Client: My target is a nucleotidyltransferase domain protein from Betaproteobacteria. Where does my nanobody sit on it?

Target sequence: MAWIDEAALCLTGKLPEGSRLIVFGSQARGDARLDSDVDLLVIEPEVSNRFAEMARISTLLGQKLIPADVVVLSAAAFERQKSIINTLAWRADREGSLHEFAA

Starting nanobody: QWQLVESGGGLVQAGGSLRLSCTASGFTGPIYLLGWYRQTAGNEREWVAFIRSDGSPRYADSVKGRFTISRDNAKNTVYLQMNSLKPEDTAVYYCATIVVERGSLIFYWGQGTPVTVSS

Modelled complex:
């Protein structure tokens, strides 16, 4: 839980308005199905360069010593992918509501 | 539709005090964090103080001991009591909230209220 608060505080104001965070605290709980390296899915309304945005966010978190692994999707990509079984988006859509208060 | 309504900014001499308030309304999900960011000239916006839904406060190191955040549960309002103000506290102060919606954290912030601390 401690890193989630720090990450949320760190990123607020630095993401586009309308961005969403979905937190995967699964590694401590043994949930390896989401590729155990992903801790944070960031959904932004539009993303021009996904990997540049991932690097920017990772740098912001690294400045606060938060070792969270980040994936970025646009809102459109998230909506398309959440219907495709076993994608990160599909898992996040099903599991996100369960993990946000427990992690 | 959601609103964040902030007030209480102004001009104050160093060593003085100000109290900011922010009322959050119209959000469809539970509030995860509610509090304050500030932005000084030429710098990125930084968090200042937040209060969780359970009432527990968090403070940035630069303001610990000088600022106190509190919540009025009946009004869904948070207050930031700023004491022993320094010129380096000069900034635009933004009310901000992080809300749980559709299984995710969503960030909202207000229009900001300027605070100037003169030496």
């Amino acid at each position: 839980m401690a890193w989630i608060d720090e990450a949320a505080l760190c990123l607020t104001g630095k993401l586009p308005e309308g961005s969403r965070l979905i937190v995967f605290g699964s590694q401590a709980r043994g949930d390896a199905r989401l590729d155990s390296d992903v801790d944070l899915l960031v959904i932004e309304p539009e993303v021009s360069n996904r990997f540049a945005e991932m690097a920017r966010i990772s740098t912001l978190l690294g400045q606060k010593l938060i070792p969270a692994d980040v994936v970025v999707l646009s809102a459109a990509a998230f909506e398309r992918q959440k219907s495709i079984i076993n994608t990160l988006a599909w898992r996040a859509d099903r599991e996100g509501s369960l993990h946000e208060f427990a992690a | 539709q959601w609103q964040l309504v902030e007030s209480g900014g102004g001009l104050v001499q160093a060593g003085g005090s100000l109290r900011l308030s922010c009322t959050a309304s119209g959000f469809t999900g539970p509030i995860y964090l509610l509090g304050w960011y500030r932005q000084t000239a030429g710098n990125e916006r930084e968090w200042v103080a937040f209060i969780r839904s359970d009432g527990s406060p968090r403070y940035a190191d630069s303001v610990k001991g000088r600022f106190t955040i509190s919540r009025d549960n009946a009004k869904n309002t948070v207050y930031l009591q700023m004491n022993s103000l320094k010129p380096e506290d000069t900034a635009v102060y933004y009310c901000a909230t992080i809300v749980v919606e559709r299984g995710s954290l969503i960030f909202y912030w207000g229009q900001g209220t300027p605070v100037t601390v003169s030496s």

Consultant: The site includes the target's helix around Asp5, Ala8 and Leu9, the following loop, and the strand from Arg20 to Ile22. The nanobody's CDR1 and CDR2 face the helix, its framework meets the helix and loop, and CDR3 lies along the strand. Numbering is sequential along each chain. All structures and outcomes here are predictions from models, untested by experiment.

Client: What does the mutation L105I do? In CDR3, Leu105 rests against the target's Leu21, and their backbones share a hydrogen bond.

Consultant: Predicted affinity decreases, so the starting design remains the incumbent, the best so far. The variant has no reliable pose. Isoleucine branches closer to the backbone than leucine, which may spoil the fit.

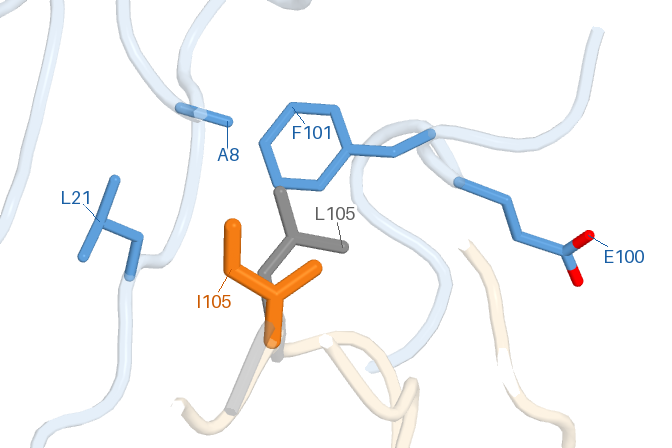
L105I near target Ala8, Leu21 and Phe101, with the old side chain gray, the new one orange and target residues blue. These views use one predicted model apiece and draw its polar contacts as dashes; the description keeps to bonds found in a majority of the models.

Client: How about S104R? The binder's Ser104 hydrogen-bonds to target Arg20 and touches both it and Ile22.

Consultant: It is inferior by the score. Its contacts are uncertain, but a long, positive side chain beside the target's Arg20 could bring crowding and repulsion.

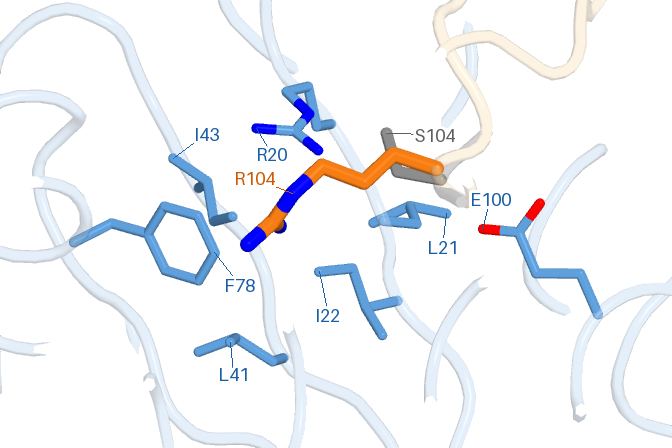
S104R overlaid on the earlier pose, near target Arg20, Leu21 and Ile22.

Client: And L105H, back at the leucine that meets target Leu21?

Consultant: The calculation disfavors it and gives no dependable placement. Histidine's polar ring is probably a poor partner for that hydrophobic neighbor.

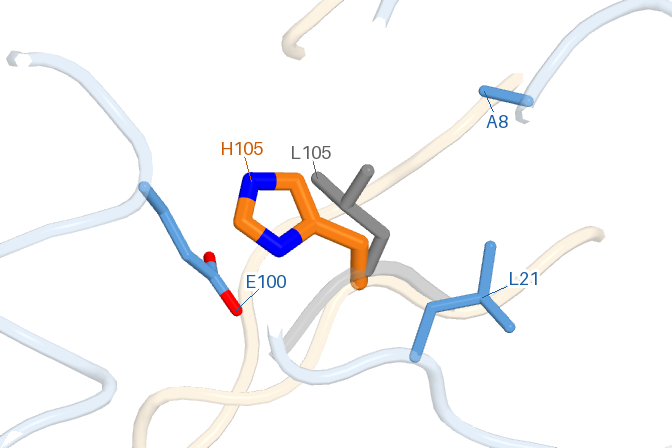
L105H overlaid on the earlier pose, with target Ala8, Leu21 and Glu100.

Client: What if L105K puts lysine at that same contact with target Leu21?

Consultant: Predicted affinity decreases. With the pose unresolved, I can only infer that lysine's charge is costly to remove from water.

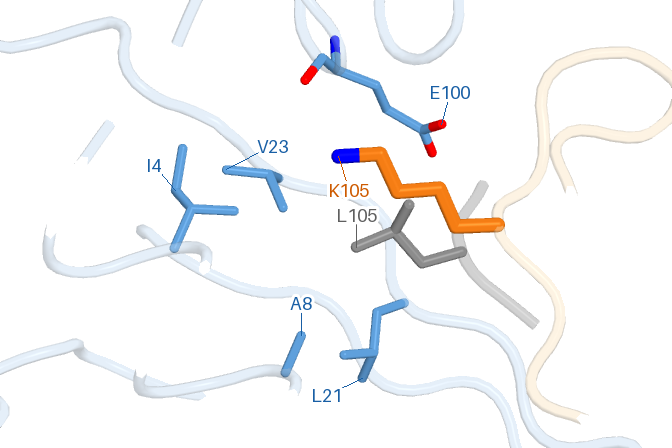
L105K superimposed on the earlier pose, among target Ile4, Ala8, Leu21 and Val23.

Client: L105V offers target Leu21 a smaller hydrocarbon in place of leucine. How does that step fare?

Consultant: It is inferior to the incumbent by the score, and cannot be placed with confidence. Valine is shorter and branches early, like isoleucine, suggesting that shape matters here as well as hydrophobicity.

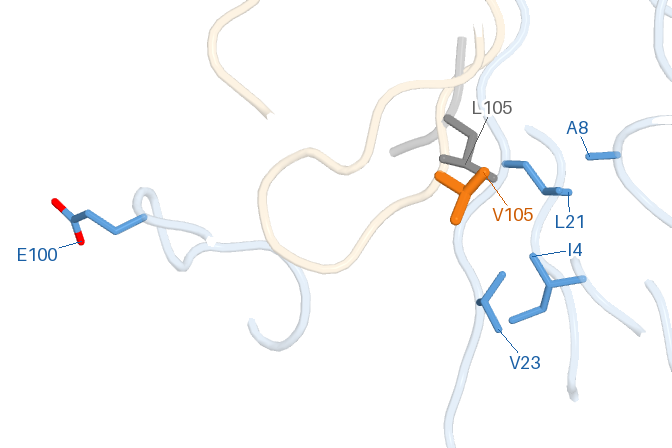
L105V with target Ile4, Ala8, Leu21 and Val23.

Client: What about I106Q+F107R? The binder's Ile106 lies against target Arg20, and its Phe107 against target Leu11, Thr12, Leu15 and Leu21.

Consultant: The pair is disfavored by the calculation, and no trustworthy pose emerges. Putting a charge into the phenylalanine's largely hydrophobic surroundings is a plausible cause, but the two mutations are not separated.

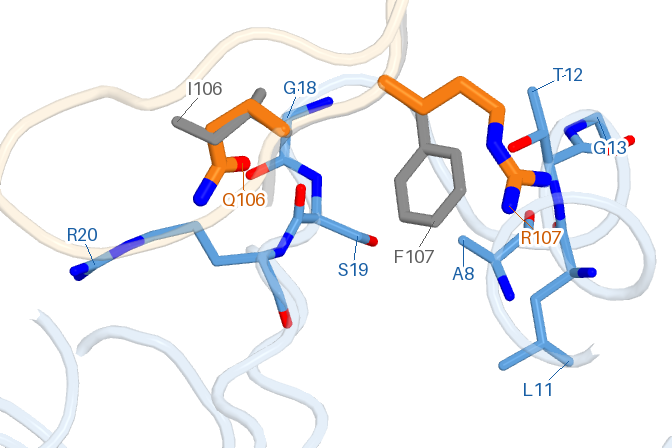
I106Q+F107R overlaid on the earlier pose, near target Ala8, Leu11, Thr12 and Arg20.

Client: In CDR1, Tyr32 hydrogen-bonds to the target's Asp5. What happens with Y32L?

Consultant: Predicted affinity decreases. The new geometry is uncertain, but leucine's side chain cannot donate that hydrogen bond, which may account for the loss.

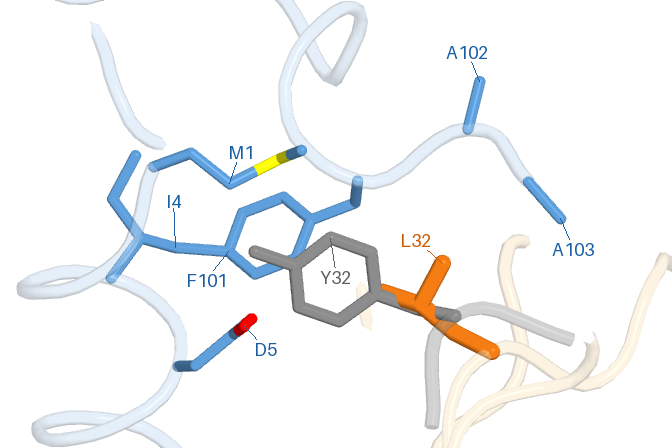
Y32L near target Ile4, Asp5 and Phe101.

Client: In CDR2, Arg58 forms a salt bridge with target Glu6. What does R58Y do?

Consultant: Predicted affinity increases, and this variant becomes the incumbent. Tyr58 touches target Met1 and hydrogen-bonds to target Asp5. That combination of ring packing and a hydroxyl apparently outweighs losing both the salt bridge and, elsewhere, the contact of binder Ser104 with target Ile22.

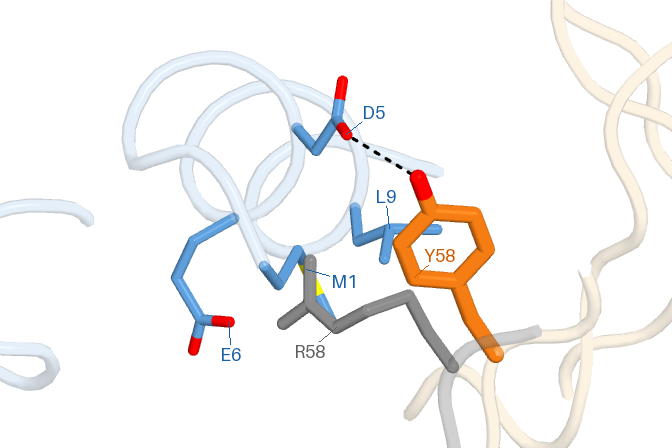
R58Y with target Met1, Asp5, Glu6 and Leu9.

Client: With Tyr58 carried forward, what about E101D? The binder's Glu101 has no consistent contact with the target.

Consultant: It is far inferior by the score, with no reliable pose. Direct contacts do not explain this. The shorter side chain might alter the shape of CDR3, but that is conjecture.

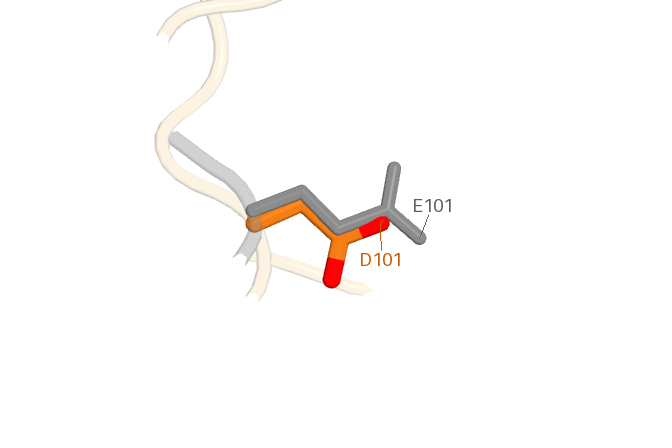
E101D, with no target residue near enough to draw.

Client: And Y32H? In the incumbent, Tyr32 hydrogen-bonds to target Asp5 and also leans on target Phe101.

Consultant: Predicted affinity decreases sharply, and the placement is unresolved. Histidine is aromatic and can form hydrogen bonds, but may be too short to serve both partners. Like leucine, it lacks tyrosine's far-reaching hydroxyl.

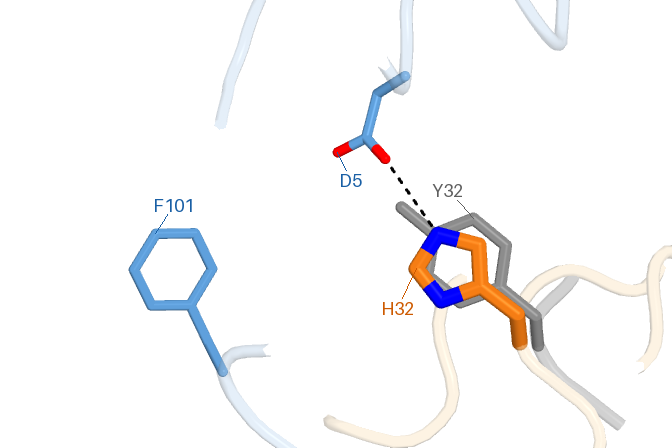
Y32H with target Asp5 and Phe101.

Client: The binder's Phe50 covers target Leu9 and Thr12. How does F50H fare?

Consultant: The calculation strongly disfavors it. No new contacts can be assigned with confidence, though a smaller, more polar ring probably covers the target's Leu9 less well.

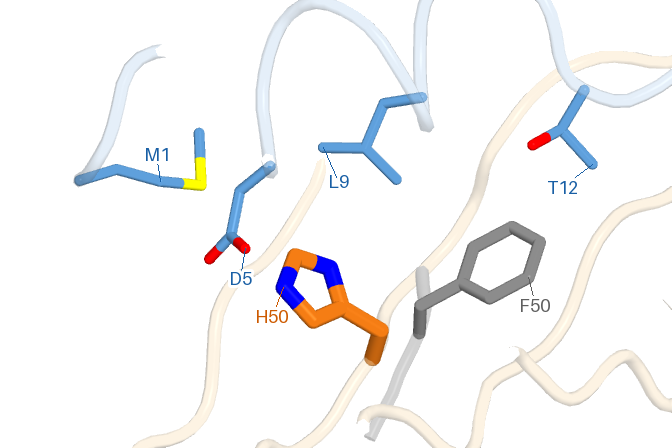
F50H near target Asp5, Leu9 and Thr12.

Client: What about L105E? The incumbent's Leu105 has its backbone bond to target Leu21 and touches target Leu21, Leu98 and Phe101.

Consultant: There is a large decrease in predicted affinity, and no settled pose. A carboxylate among those hydrophobic side chains would likely give up water without gaining a partner.

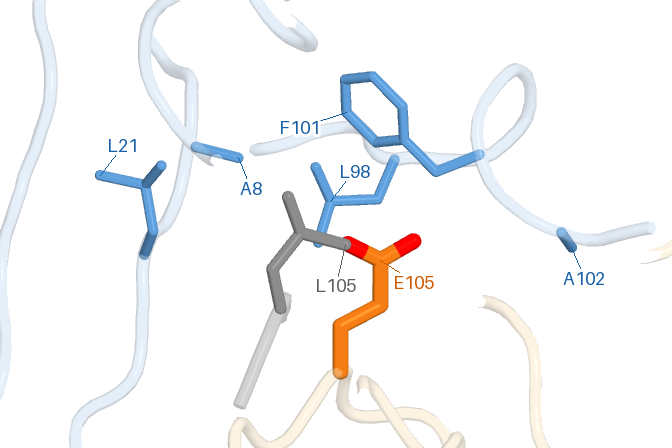
L105E superimposed on the earlier pose, near target Leu21, Leu98 and Phe101.

Client: What does L33M+G103P do? The binder's Leu33 contacts target Leu9, while its Gly103 only grazes target Leu21, Ile22 and Leu98.

Consultant: This step is far superior by the score, and both mutations join Tyr58 in the incumbent. Met33 keeps the contact with target Leu9 and also reaches Asp5. Pro103 settles against target Ile22 and Asp93, although binder Ser104 loses its hydrogen bond to target Arg20. Flexible methionine may follow the helix surface better, and proline may stiffen CDR3 while adding packing. Neither can be credited alone.

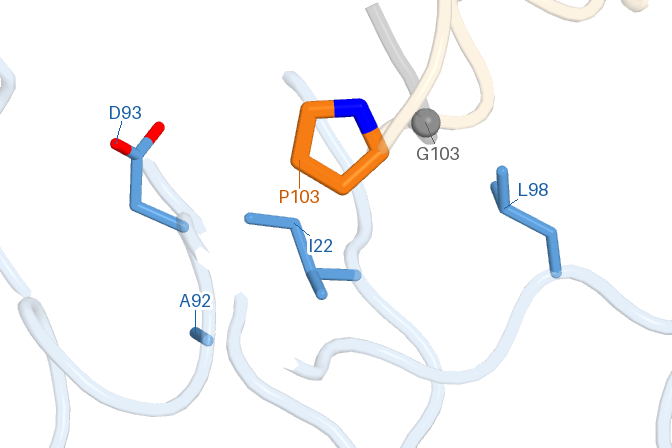
G103P with target Ile22, Ala92, Asp93 and Leu98.

Client: And S104W+L105F? The binder's Ser104 now touches target Arg20, and its Leu105 touches target Phe101 while keeping the backbone bond to Leu21.

Consultant: Predicted affinity decreases greatly. Trp104 spreads over target Arg20, Ile22, Ile43 and Phe78. Phe105 keeps the backbone bond and meets target Leu21, Val23 and Leu98 instead of Phe101. These broader contacts do not readily explain the result. Two bulky rings may strain the loop, or the lost Phe101 contact may matter.

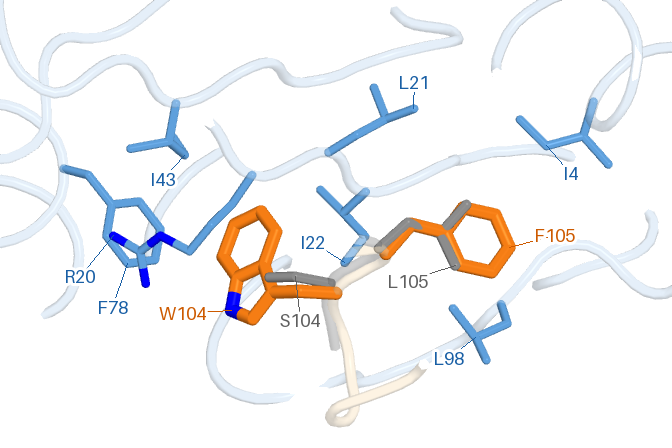
S104W+L105F among target Arg20, Leu21, Ile22, Ile43, Phe78 and Leu98.

Client: How about R102Y+P103F? The binder's Arg102 rests on target Leu98, and its Pro103 on target Ile22 and Asp93.

Consultant: The calculation disfavors the pair. Tyr102 only brushes target Leu98, and Phe103 meets target Gly96 in place of proline's partners. Lost packing or a looser loop could be responsible, and either mutation may contribute.

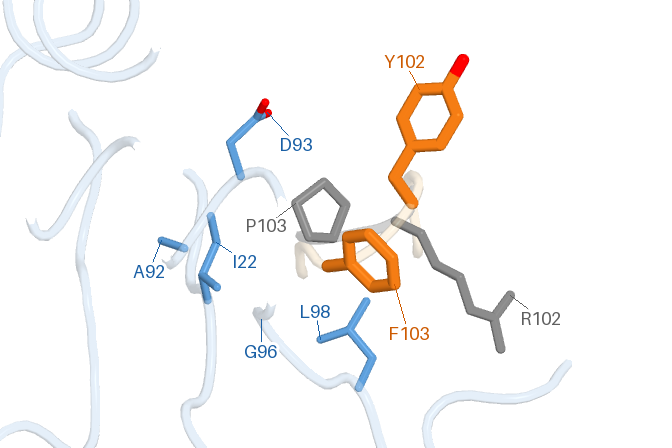
R102Y+P103F near target Ile22, Asp93, Gly96 and Leu98.

Client: What does Y58R do in this background? The binder's Tyr58 lies against target Met1, Asp5 and Leu9 and hydrogen-bonds to Asp5.

Consultant: The reversal is inferior by the score, so Tyr58 stays. Arg58 makes salt bridges with target Asp5 and Glu6 and touches Leu9, but binder Met33 loses target Asp5, and binder Trp47 loses target Met1. As in the earlier comparison, tyrosine's packing and hydrogen bond seem worth more here than charge pairing.

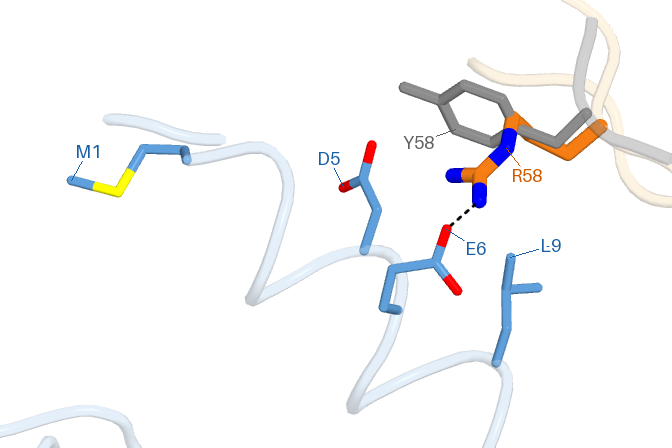
Y58R with target Met1, Asp5, Glu6 and Leu9.

Client: Which design is best overall?

Consultant: The one carrying L33M+R58Y+G103P. Its predicted affinity is far above that of the start, and its interface is modelled with moderate confidence.

Final nanobody: QWQLVESGGGLVQAGGSLRLSCTASGFTGPIYMLGWYRQTAGNEREWVAFIRSDGSPYYADSVKGRFTISRDNAKNTVYLQMNSLKPEDTAVYYCATIVVERPSLIFYWGQGTPVTVSS

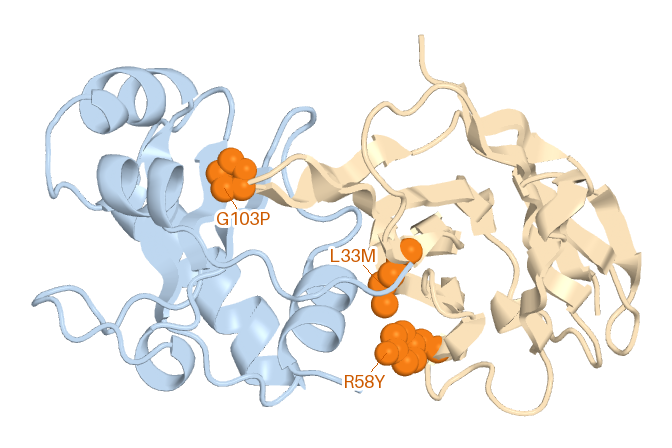
The whole final complex, with the target pale blue, the binder pale orange and the side chains of L33M+R58Y+G103P as orange spheres.

Client: So what does this target want from a binder?

Consultant: At the target's helix, the predictions favor hydrophobic cover for Leu9 and polar partners for Asp5. The binder's Met33, Trp47, Phe50 and Tyr58 supply the cover, while its Tyr32 and Tyr58 offer hydrogen bonds and Arg52 a salt bridge. Trp47 and Arg52 are never varied, so their roles rest on modelled contacts alone.

Along the target's strand, they favor a closely fitting CDR3: leucine at 105, with its backbone paired to target Leu21, and proline at 103, whose gain is shared with Met33. They also favor keeping the small Ser104 and, on the evidence of a paired change, the hydrophobic Ile106 and Phe107.

They argue against charged, polar or beta-branched side chains at binder position 105, arginine at 104 or 58, and paired aromatic replacements at 102 and 103 or at 104 and 105. They likewise disfavor leucine or histidine at 32, histidine at 50, and shortening the binder's Glu101, even though it makes no steady contact with the target.